A binder for this site on a bacterial polymerase nucleotidyl transferase domain-containing protein had to meet three kinds of chemistry at once: hydrophobic side chains on helices, a strand with backbone groups available for hydrogen bonding, and scattered charges of both signs. Covering nonpolar surface is generally favorable, but any polar group buried along with it needs a partner to replace water.

The target sequence was: MKTSIDKAREYADVLRTKLGARLMSVVLFGSQARGDAREGSDYDFLVVVDKRTQDVREAVLDAGVEMLNRYDQLFGALLYSEAEWQESRRFPIGWNIQREGIVL

The starting binder, a 118-residue nanobody, was: EVQLVESGGGLVQPGGSLRLSCAASDYISSLYEMGWYRQAPGKGREFVAAIVNSRYIYYADSVKGRFTISRDNSKNTVYLQMNSLRAEDTAVYYCAAIRKTFLAELYWGQGTQVTVSS

Folding the sequences together gives this model.
């Protein structure tokens, strides 16, 4: 039986395989990070890359589909470039991620 | 794609009230964030109020105690009740949302003008 963190690390590993050096950071947030998720709850991730190109976007979509096929759960990603993530830290979603996020 | 439609803007006297509405084309329970930003002439867009992760409510310091954000899931709508309006609240108010999906993106409405003038 896999824990929430085990599944989250599995998603991060799929991203690393698809993106390699383009992947800067993966951070789990939301109910799975807080530890108050219900069974079947979505996973919420911040995914930081060097640049948000089309092939990066497709790779992230593909990773989400892989996890849906494995676990029938949504592994959702907020996909930012490094610059976009620095800017987003001034806004509520960035504040929330900084409060509760787990770097994977 | 999420479409956001604002309404409720207008001209109001100082001390008055307005209620802004933002209807979403998708279930608002599936959003990471939904909220309100504003832009006064010659200034950058600034945060006003937001509901994050269907759990946390945030307000800019300049509006605390005067503005209230709320939602009605049955109508897929988020509201901004603006009381005790001041001239410095004059701005275009934008609804913004971040949708939960495999690849979440930020969406903006078209904006609604709020003018506070004697």
């Amino acid at each position: 039986m896999k824990t929430s963190i085990d599944k989250a690390r599995e998603y991060a590993d799929v991203l690393r395989t698809k993106l390699g050096a383009r992947l800067m950071s993966v951070v789990l947030f939301g109910s799975q990070a807080r530890g108050d998720a219900r069974e079947g709850s979505d996973y919420d991730f911040l995914v930081v890359v060097d640049k948000r190109t089309q092939d990066v976007r497709e790779a992230v979509l593909d990773a989400g589909v892989e996890m849906l096929n494995r676990y029938d759960q949504l592994f959702g990603a907020l996909l930012y470039s490094e610059a976009e993530w620095q800017e987003s830290r001034r806004f509520p979603i960035g504040w929330n991620i900084q409060r509760e996020g787990i770097v994977l | 794609e999420v479409q956001l439609v604002e309404s409720g803007g207008g001209l109001v006297q100082p001390g008055g009230s307005l209620r802004l509405s933002c209807a979403a084309s998708d279930y608002i329970s599936s959003l990471y964030e939904m909220g309100w930003y504003r832009q006064a002439p010659g200034k950058g867009r600034e945060f006003v109020a937001a509901i994050v992760n269907s759990r946390y409510i945030y307000y800019a310091d300049s509006v605390k105690g005067r503005f209230t954000i709320s939602r009605d899931n049955s109508k897929n709508t988020v509201y901004l009740q603006m009381n005790s309006l001041r001239a410095e609240d004059t701005a275009v108010y934008y609804c913004a949302a971040i949708r939960k999906t495999f690849l979440a993106e930020l969406y903006w409405g078209q904006g609604t003008q709020v003018t506070v003038s004697s």

All structures and binding effects described here were computed, not measured. Numbering runs sequentially along each chain and follows no antibody scheme.

In the starting model, binder residues 101 to 105 of CDR3 lay along the target strand around A77 and reached the helix spanning R57 to L68. CDR2 and framework residues gathered around the target's F91 to R99, while Y32 of CDR1 hydrogen-bonded to target D44. Each trial applied one or more substitutions to the template, meaning the best design up to that point.

Trial 1 made E33→M in CDR1, where the glutamate had hydrogen-bonded to the backbone of target I93. The variant was predicted to perform worse than the template. It could not be placed on the target with confidence, so its contacts were unknown, but a methionine side chain would be poorly equipped to replace that bond.

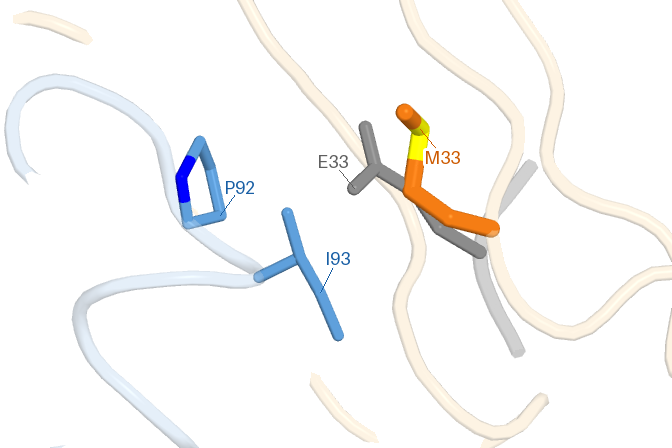
E33→M is shown near target P92 and I93, with the old side chain in gray, the new one in orange and target residues in blue. Only one of the repeated predictions is pictured each time, with dashes for its possible hydrogen bonds; only those that persist from model to model count as bonds in the text.

Trial 2 made R99→K at a binder CDR3 position with no stable contact to the target. Predicted binding appeared unaffected, and the template was kept. The lysine also found no partner, and although binder Y32, A50 and V52 changed some of their packing, those shifts seemed to matter little overall.

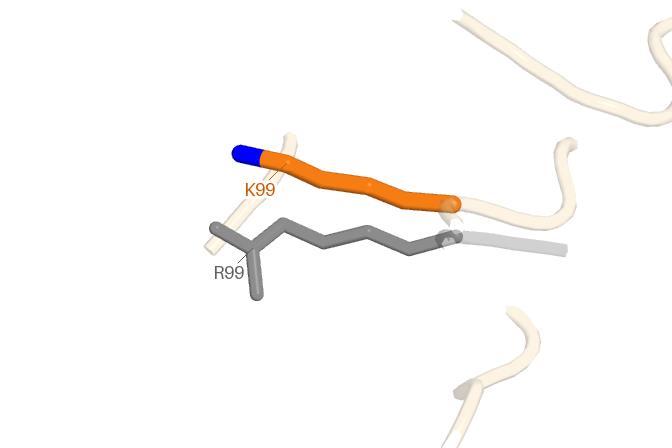
The binder's R99→K is shown, with no target residue near enough to draw.

Trial 3 combined L31→F/R99→K/L103→I. Of the three binder residues, only L103 had steadily touched the target, at R57 and L79. The variant ranked above the template in predicted binding and replaced it. F31 and K99 made no lasting contacts, whereas I103 kept both partners and added target V60 and L61. A better fit of the β-branched side chain against that helix was a plausible cause, but no single substitution could be credited.

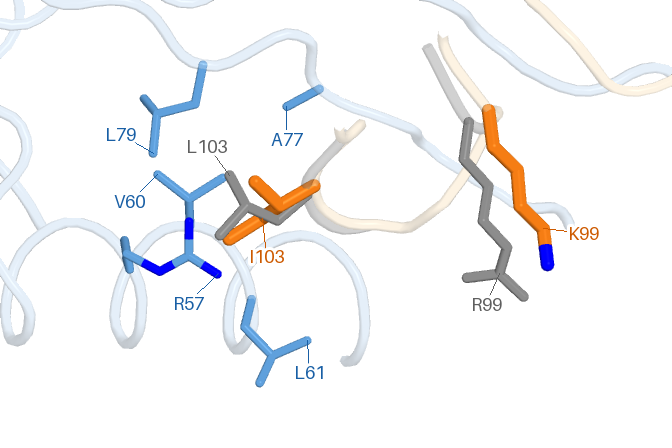
L103→I and R99→K are shown with target R57, V60, L61, A77 and L79.

Trial 4 made E33→Q, again replacing the binder glutamate bonded to the backbone of target I93. With glutamine in place, the target was engaged less well in the prediction. The hydrogen bond survived, and binder Y58 gained one to target R99, so the contacts did not explain the decline. Since both neutral replacements had fared worse, the charge itself may have mattered, a carboxylate being a stronger acceptor than an amide.

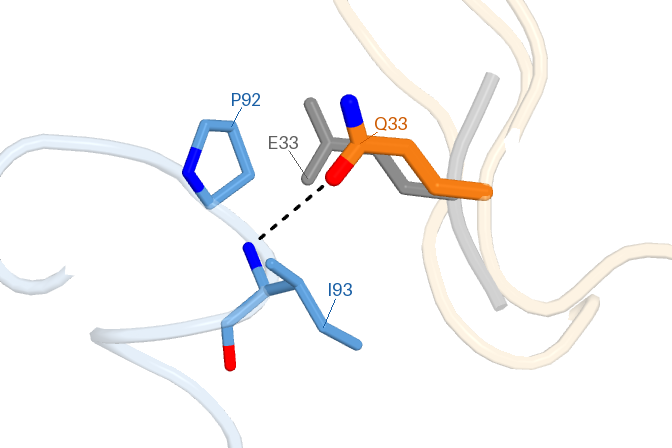
E33→Q is shown beside target P92 and I93.

Trial 5 made T101→G in CDR3, where the threonine only grazed target L74, G76 and A77. The variant was predicted to outperform the template and was carried forward. Glycine brushed the same residues just as lightly, so no new contact accounted for the gain. Its wider range of backbone angles may have let the loop settle against the strand with less strain.

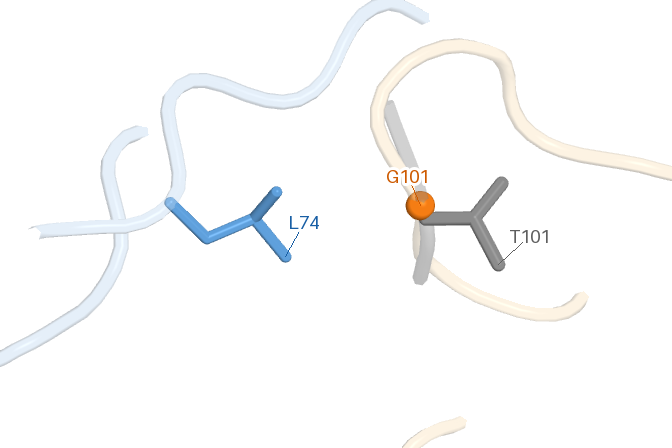
T101→G is shown beside target L74.

Trial 6 combined Y56→P/K100→Y/I103→W. Binder Y56 had rested against target N96 and R99, K100 had skimmed D42, D44 and L74, and I103 had contacted R57, V60 and L79. In the presence of these substitutions, predicted binding appeared greatly diminished. P56 had no stable contact, Y100 hydrogen-bonded to target D44 and the Y43 backbone, and W103 met target R57, L61 and L79. Elsewhere, binder E33 and R55 gained contacts, but Y32 lost its packing against target F29 and D44, as did binder F47 against F91. The new interactions may have displaced better ones, though the blame could not be divided.

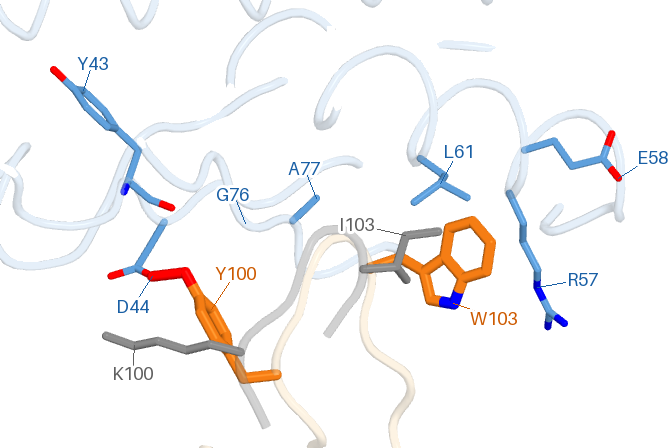
I103→W and K100→Y are shown with target Y43, D44, R57, E58, L61, G76 and A77.

Trial 7 made Y58→L in CDR2, removing a ring that lay against target P92 and W95. The variant ranked below the template as a predicted binder. Leucine reached only P92, and binder A50 and Y56 lost contacts with target P92 and N96, respectively. A new salt bridge from binder E105 to target R52 apparently did not offset the looser packing.

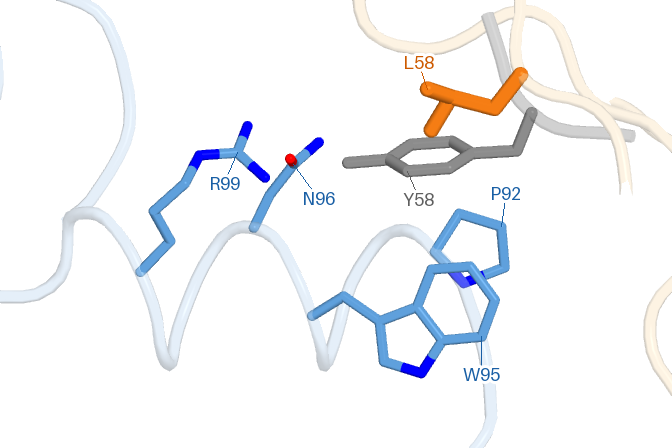
Y58→L is shown with target P92, W95, N96 and R99.

Trial 8 made Y58→V, putting a shorter side chain where tyrosine had covered target P92 and W95. Modelled engagement was poorer than with the template. Valine retained only W95, and binder V52 lost touch with target N96. Like leucine, it seemed unable to span both surfaces.

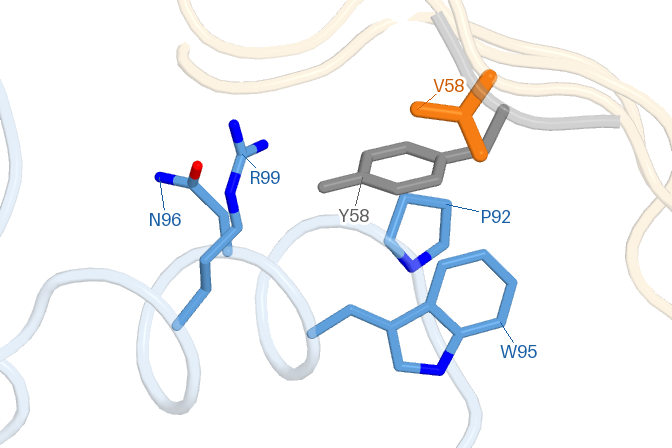
Y58→V is shown with target P92, W95, N96 and R99.

Trial 9 made F102→W in CDR3. The phenylalanine had nestled among target L61, G64, V65, L68 and L74, with a main-chain hydrogen bond to A77. The variant was predicted to perform worse than the template. Tryptophan kept that bond and most of the packing but lost G64, while binder Y56 lost target N96. A glycine leaves a shallow hollow on a helix, and the larger indole may have seated poorly there.

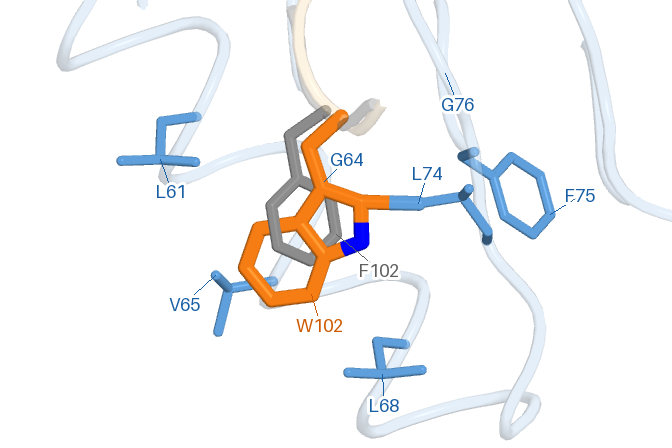
F102→W is shown among target L61, G64, V65, L68 and L74.

Trial 10 combined Y58→L/I103→M/E105→G. Binder Y58 had covered target P92 and W95, I103 had met R57, V60 and L79, and E105 had formed a salt bridge with R57. Computed binding appeared sharply diminished, and no reliable arrangement of the complex emerged. Y58→L had already been unfavorable alone. Removing the salt bridge and introducing a flexible methionine may have added to the cost, but their effects were not separated.

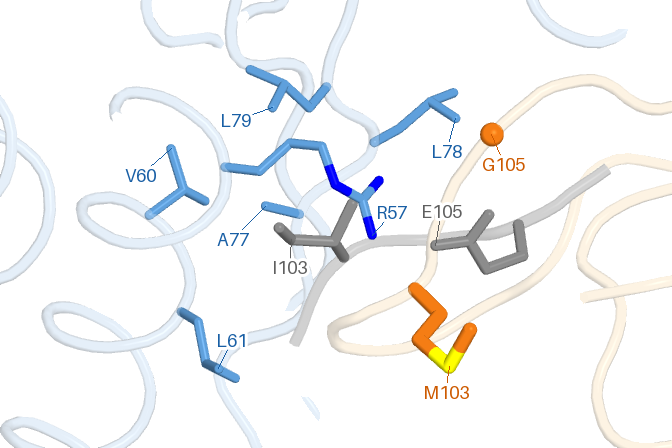
I103→M and E105→G are shown with target R57, V60, L61 and A77 to L79.

Trial 11 made Y58→I, once more replacing the binder's ring over target P92 and W95. The prediction ranked this variant below the template. Isoleucine touched both residues, and binder E33 gained packing against P92, so reach alone could not explain the series. All three aliphatic replacements lacked a flat aromatic face, which suits proline and tryptophan, and the hydroxyl that could account for the bond to target R99 in some models. Either feature may have mattered.

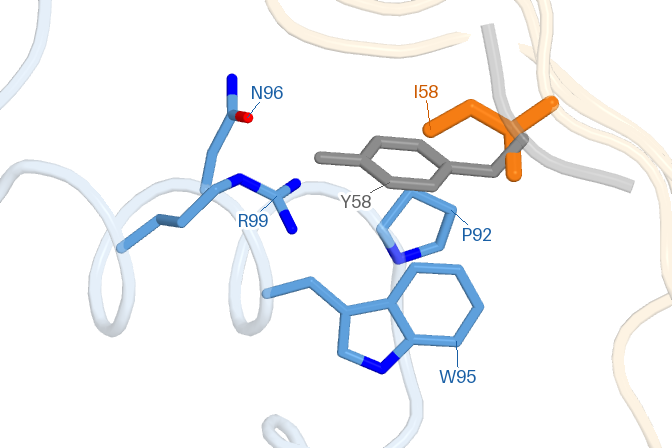
Y58→I is shown with target P92, W95, N96 and R99.

Trial 12 combined V52→L/N53→G/I103→L. Binder V52 had contacted target P92, I93 and N96, N53 had hydrogen-bonded to E100, and I103 had lain against R57, V60 and L79. The variant was predicted to engage the target about as well as the template, which was retained. L52 kept the same partners, G53 lost the bond, and L103 added target L61. The substitutions may each have been neutral or may have offset one another, which cautioned against crediting isoleucine alone in trial 3.

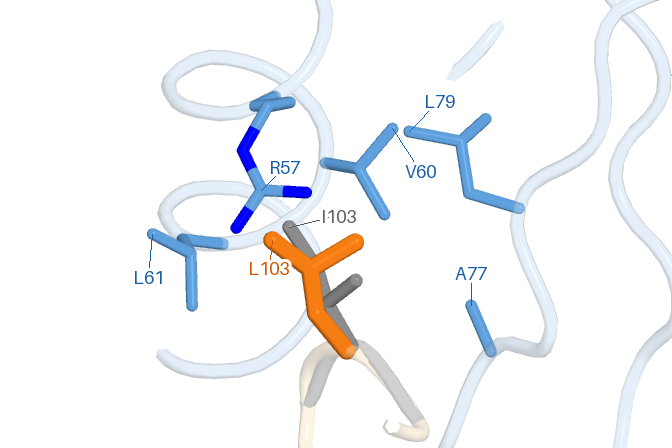
I103→L is shown with target R57, V60, L61, A77 and L79.

Trial 13 made L106→E at a CDR3 position that had no persistent contact with the target. The variant performed better in the prediction and became the template. Glutamate had no steady partner either, leaving the gain unexplained by contacts. A charged side chain might have suited a solvent-facing position better, or contributed through longer-range electrostatics.

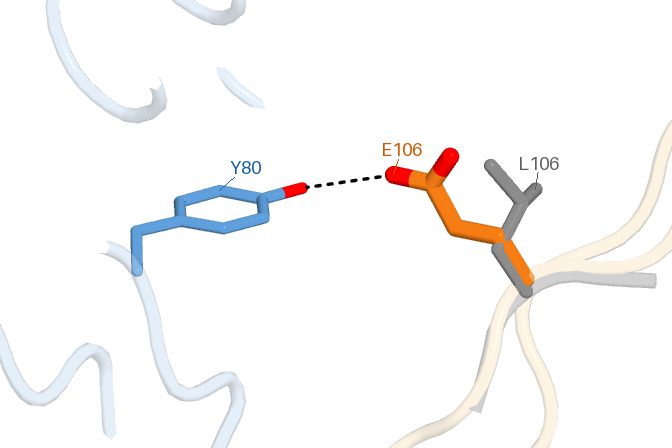
L106→E is shown near target Y80.

Trial 14 made A104→P in CDR3. The alanine had touched target L78 and shared a backbone hydrogen bond with A77. With proline present, predicted binding appeared much weaker. P104 packed against A77 and L78, but the hydrogen bond was gone, as was a salt bridge between binder K100 and target D42. Proline has no amide hydrogen to donate, which probably disrupted pairing with the strand.

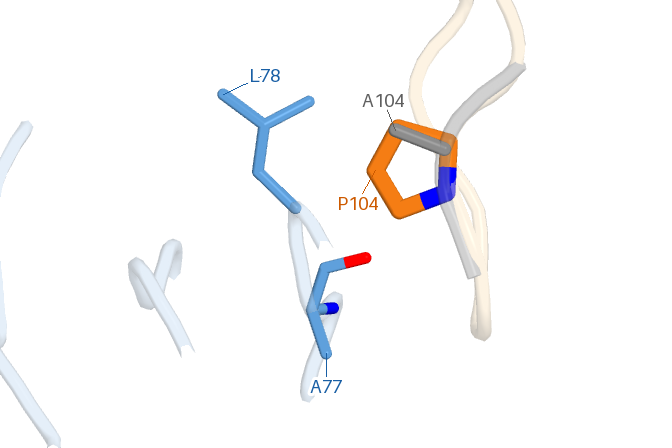
A104→P is shown beside target A77 and L78.

Trial 15 made G101→P, where the binder's glycine lightly brushed target L74, G76 and A77. The variant ranked far below the template in expected binding, and its position on the target was too uncertain to assign contacts. The order of glycine, then threonine, then proline was consistent with a need for backbone freedom at this point in the loop.

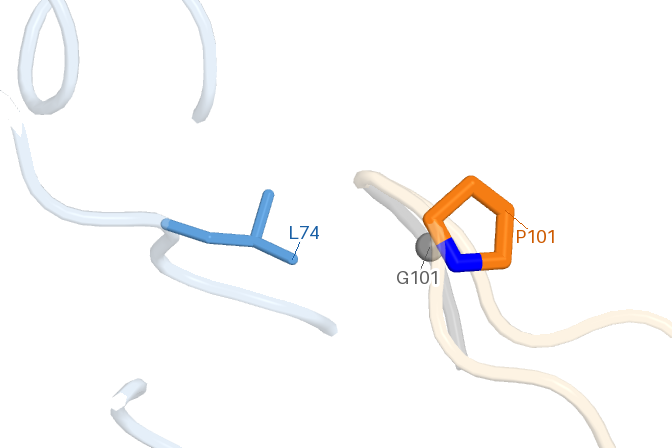
G101→P is shown beside target L74.

Trial 16 made V52→I in CDR2, where the template's valine touched target P92 and N96. Modelled engagement was about equal to the template's, so valine stayed. Isoleucine kept both contacts and added target I93 without evident benefit. Together with the leucine in trial 12, this suggested room for several medium-sized aliphatic side chains.

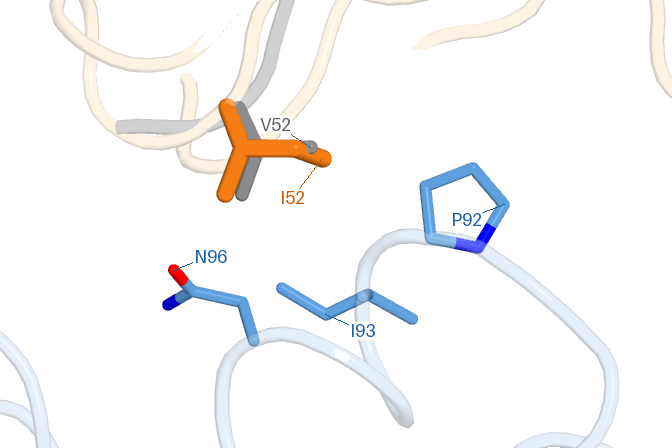
V52→I is shown with target P92, I93 and N96.

Trial 17 made F102→L, replacing the binder ring set among target L61, G64, V65, L68 and L74. The variant was predicted to perform on par with the template and was not adopted. Leucine kept L61, G64, L74 and the backbone bond to A77, but lost V65 and L68, and binder K100 lost its salt bridge to target D42. Set beside the tryptophan result, this suggested that fitting closely at G64 mattered more than covering the whole patch.

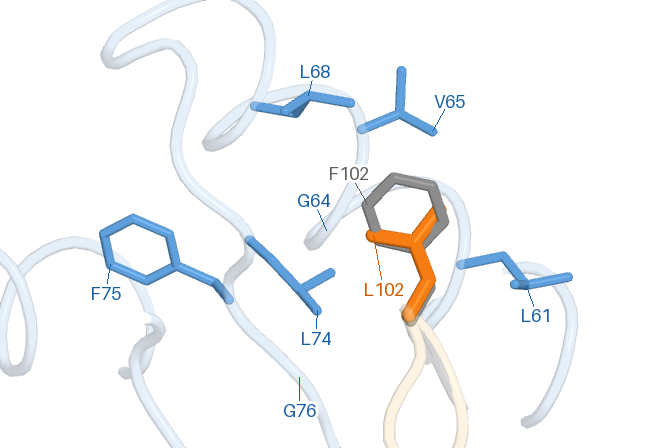
F102→L is shown among target L61, G64, V65, L68 and L74.

Trial 18 made N53→T in CDR2, where the asparagine had only glancing contacts in this template, with target F29, G30, R34, N96 and E100. Predicted binding appeared essentially unchanged, and the template stood. Threonine packed against F29, and binder V52 picked up target I93. As in trial 12, position 53 seemed to contribute little.

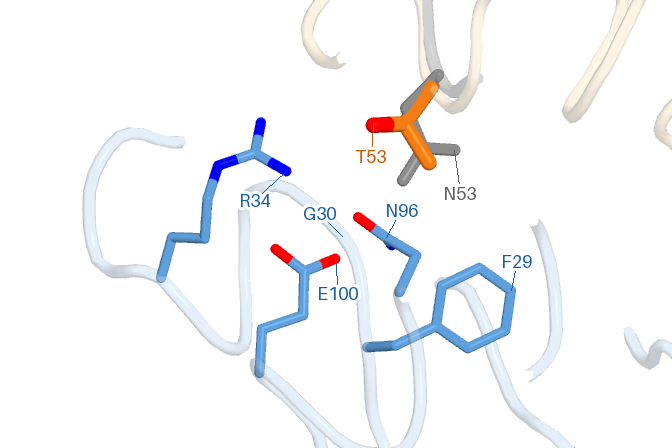
N53→T is shown with target F29, G30, R34, N96 and E100.

The best design overall was therefore that of trial 13, carrying L31→F/R99→K/T101→G/L103→I/L106→E. It ranked far above the starting nanobody in predicted binding, and its interface was modelled with moderate confidence.

Its sequence was: EVQLVESGGGLVQPGGSLRLSCAASDYISSFYEMGWYRQAPGKGREFVAAIVNSRYIYYADSVKGRFTISRDNSKNTVYLQMNSLRAEDTAVYYCAAIKKGFIAEEYWGQGTQVTVSS

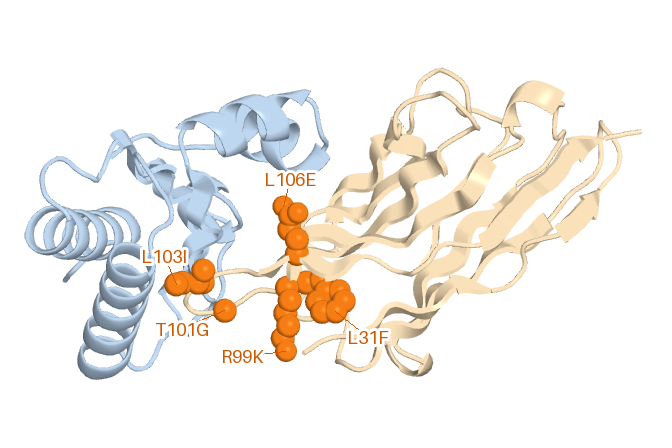
The final complex is shown with the target in pale blue, the binder in pale orange and the side chains that differ from the start as orange spheres.

Taken together, the predictions favored a CDR3 that paired with target A77 through the backbones of binder residues 102 and 104. They preferred glycine at 101, phenylalanine or leucine at 102, and alanine over proline at 104, and they accommodated isoleucine or leucine at 103. Glutamate was better than leucine at 106 despite making no steady contact. Binder Y32, Y56 and E105 met target D44, R99 and R57, respectively, in the final model, but none was tested alone.

Around target P92 to W95, the predictions favored glutamate at binder position 33 and tyrosine at 58, with a medium-sized aliphatic residue at 52 and some latitude at 53. They disfavored neutral replacements at 33, aliphatic ones at 58 and tryptophan at 102. Among single substitutions, they weighed most heavily against proline at 101 or 104, where the binder's backbone ran alongside the target's strand.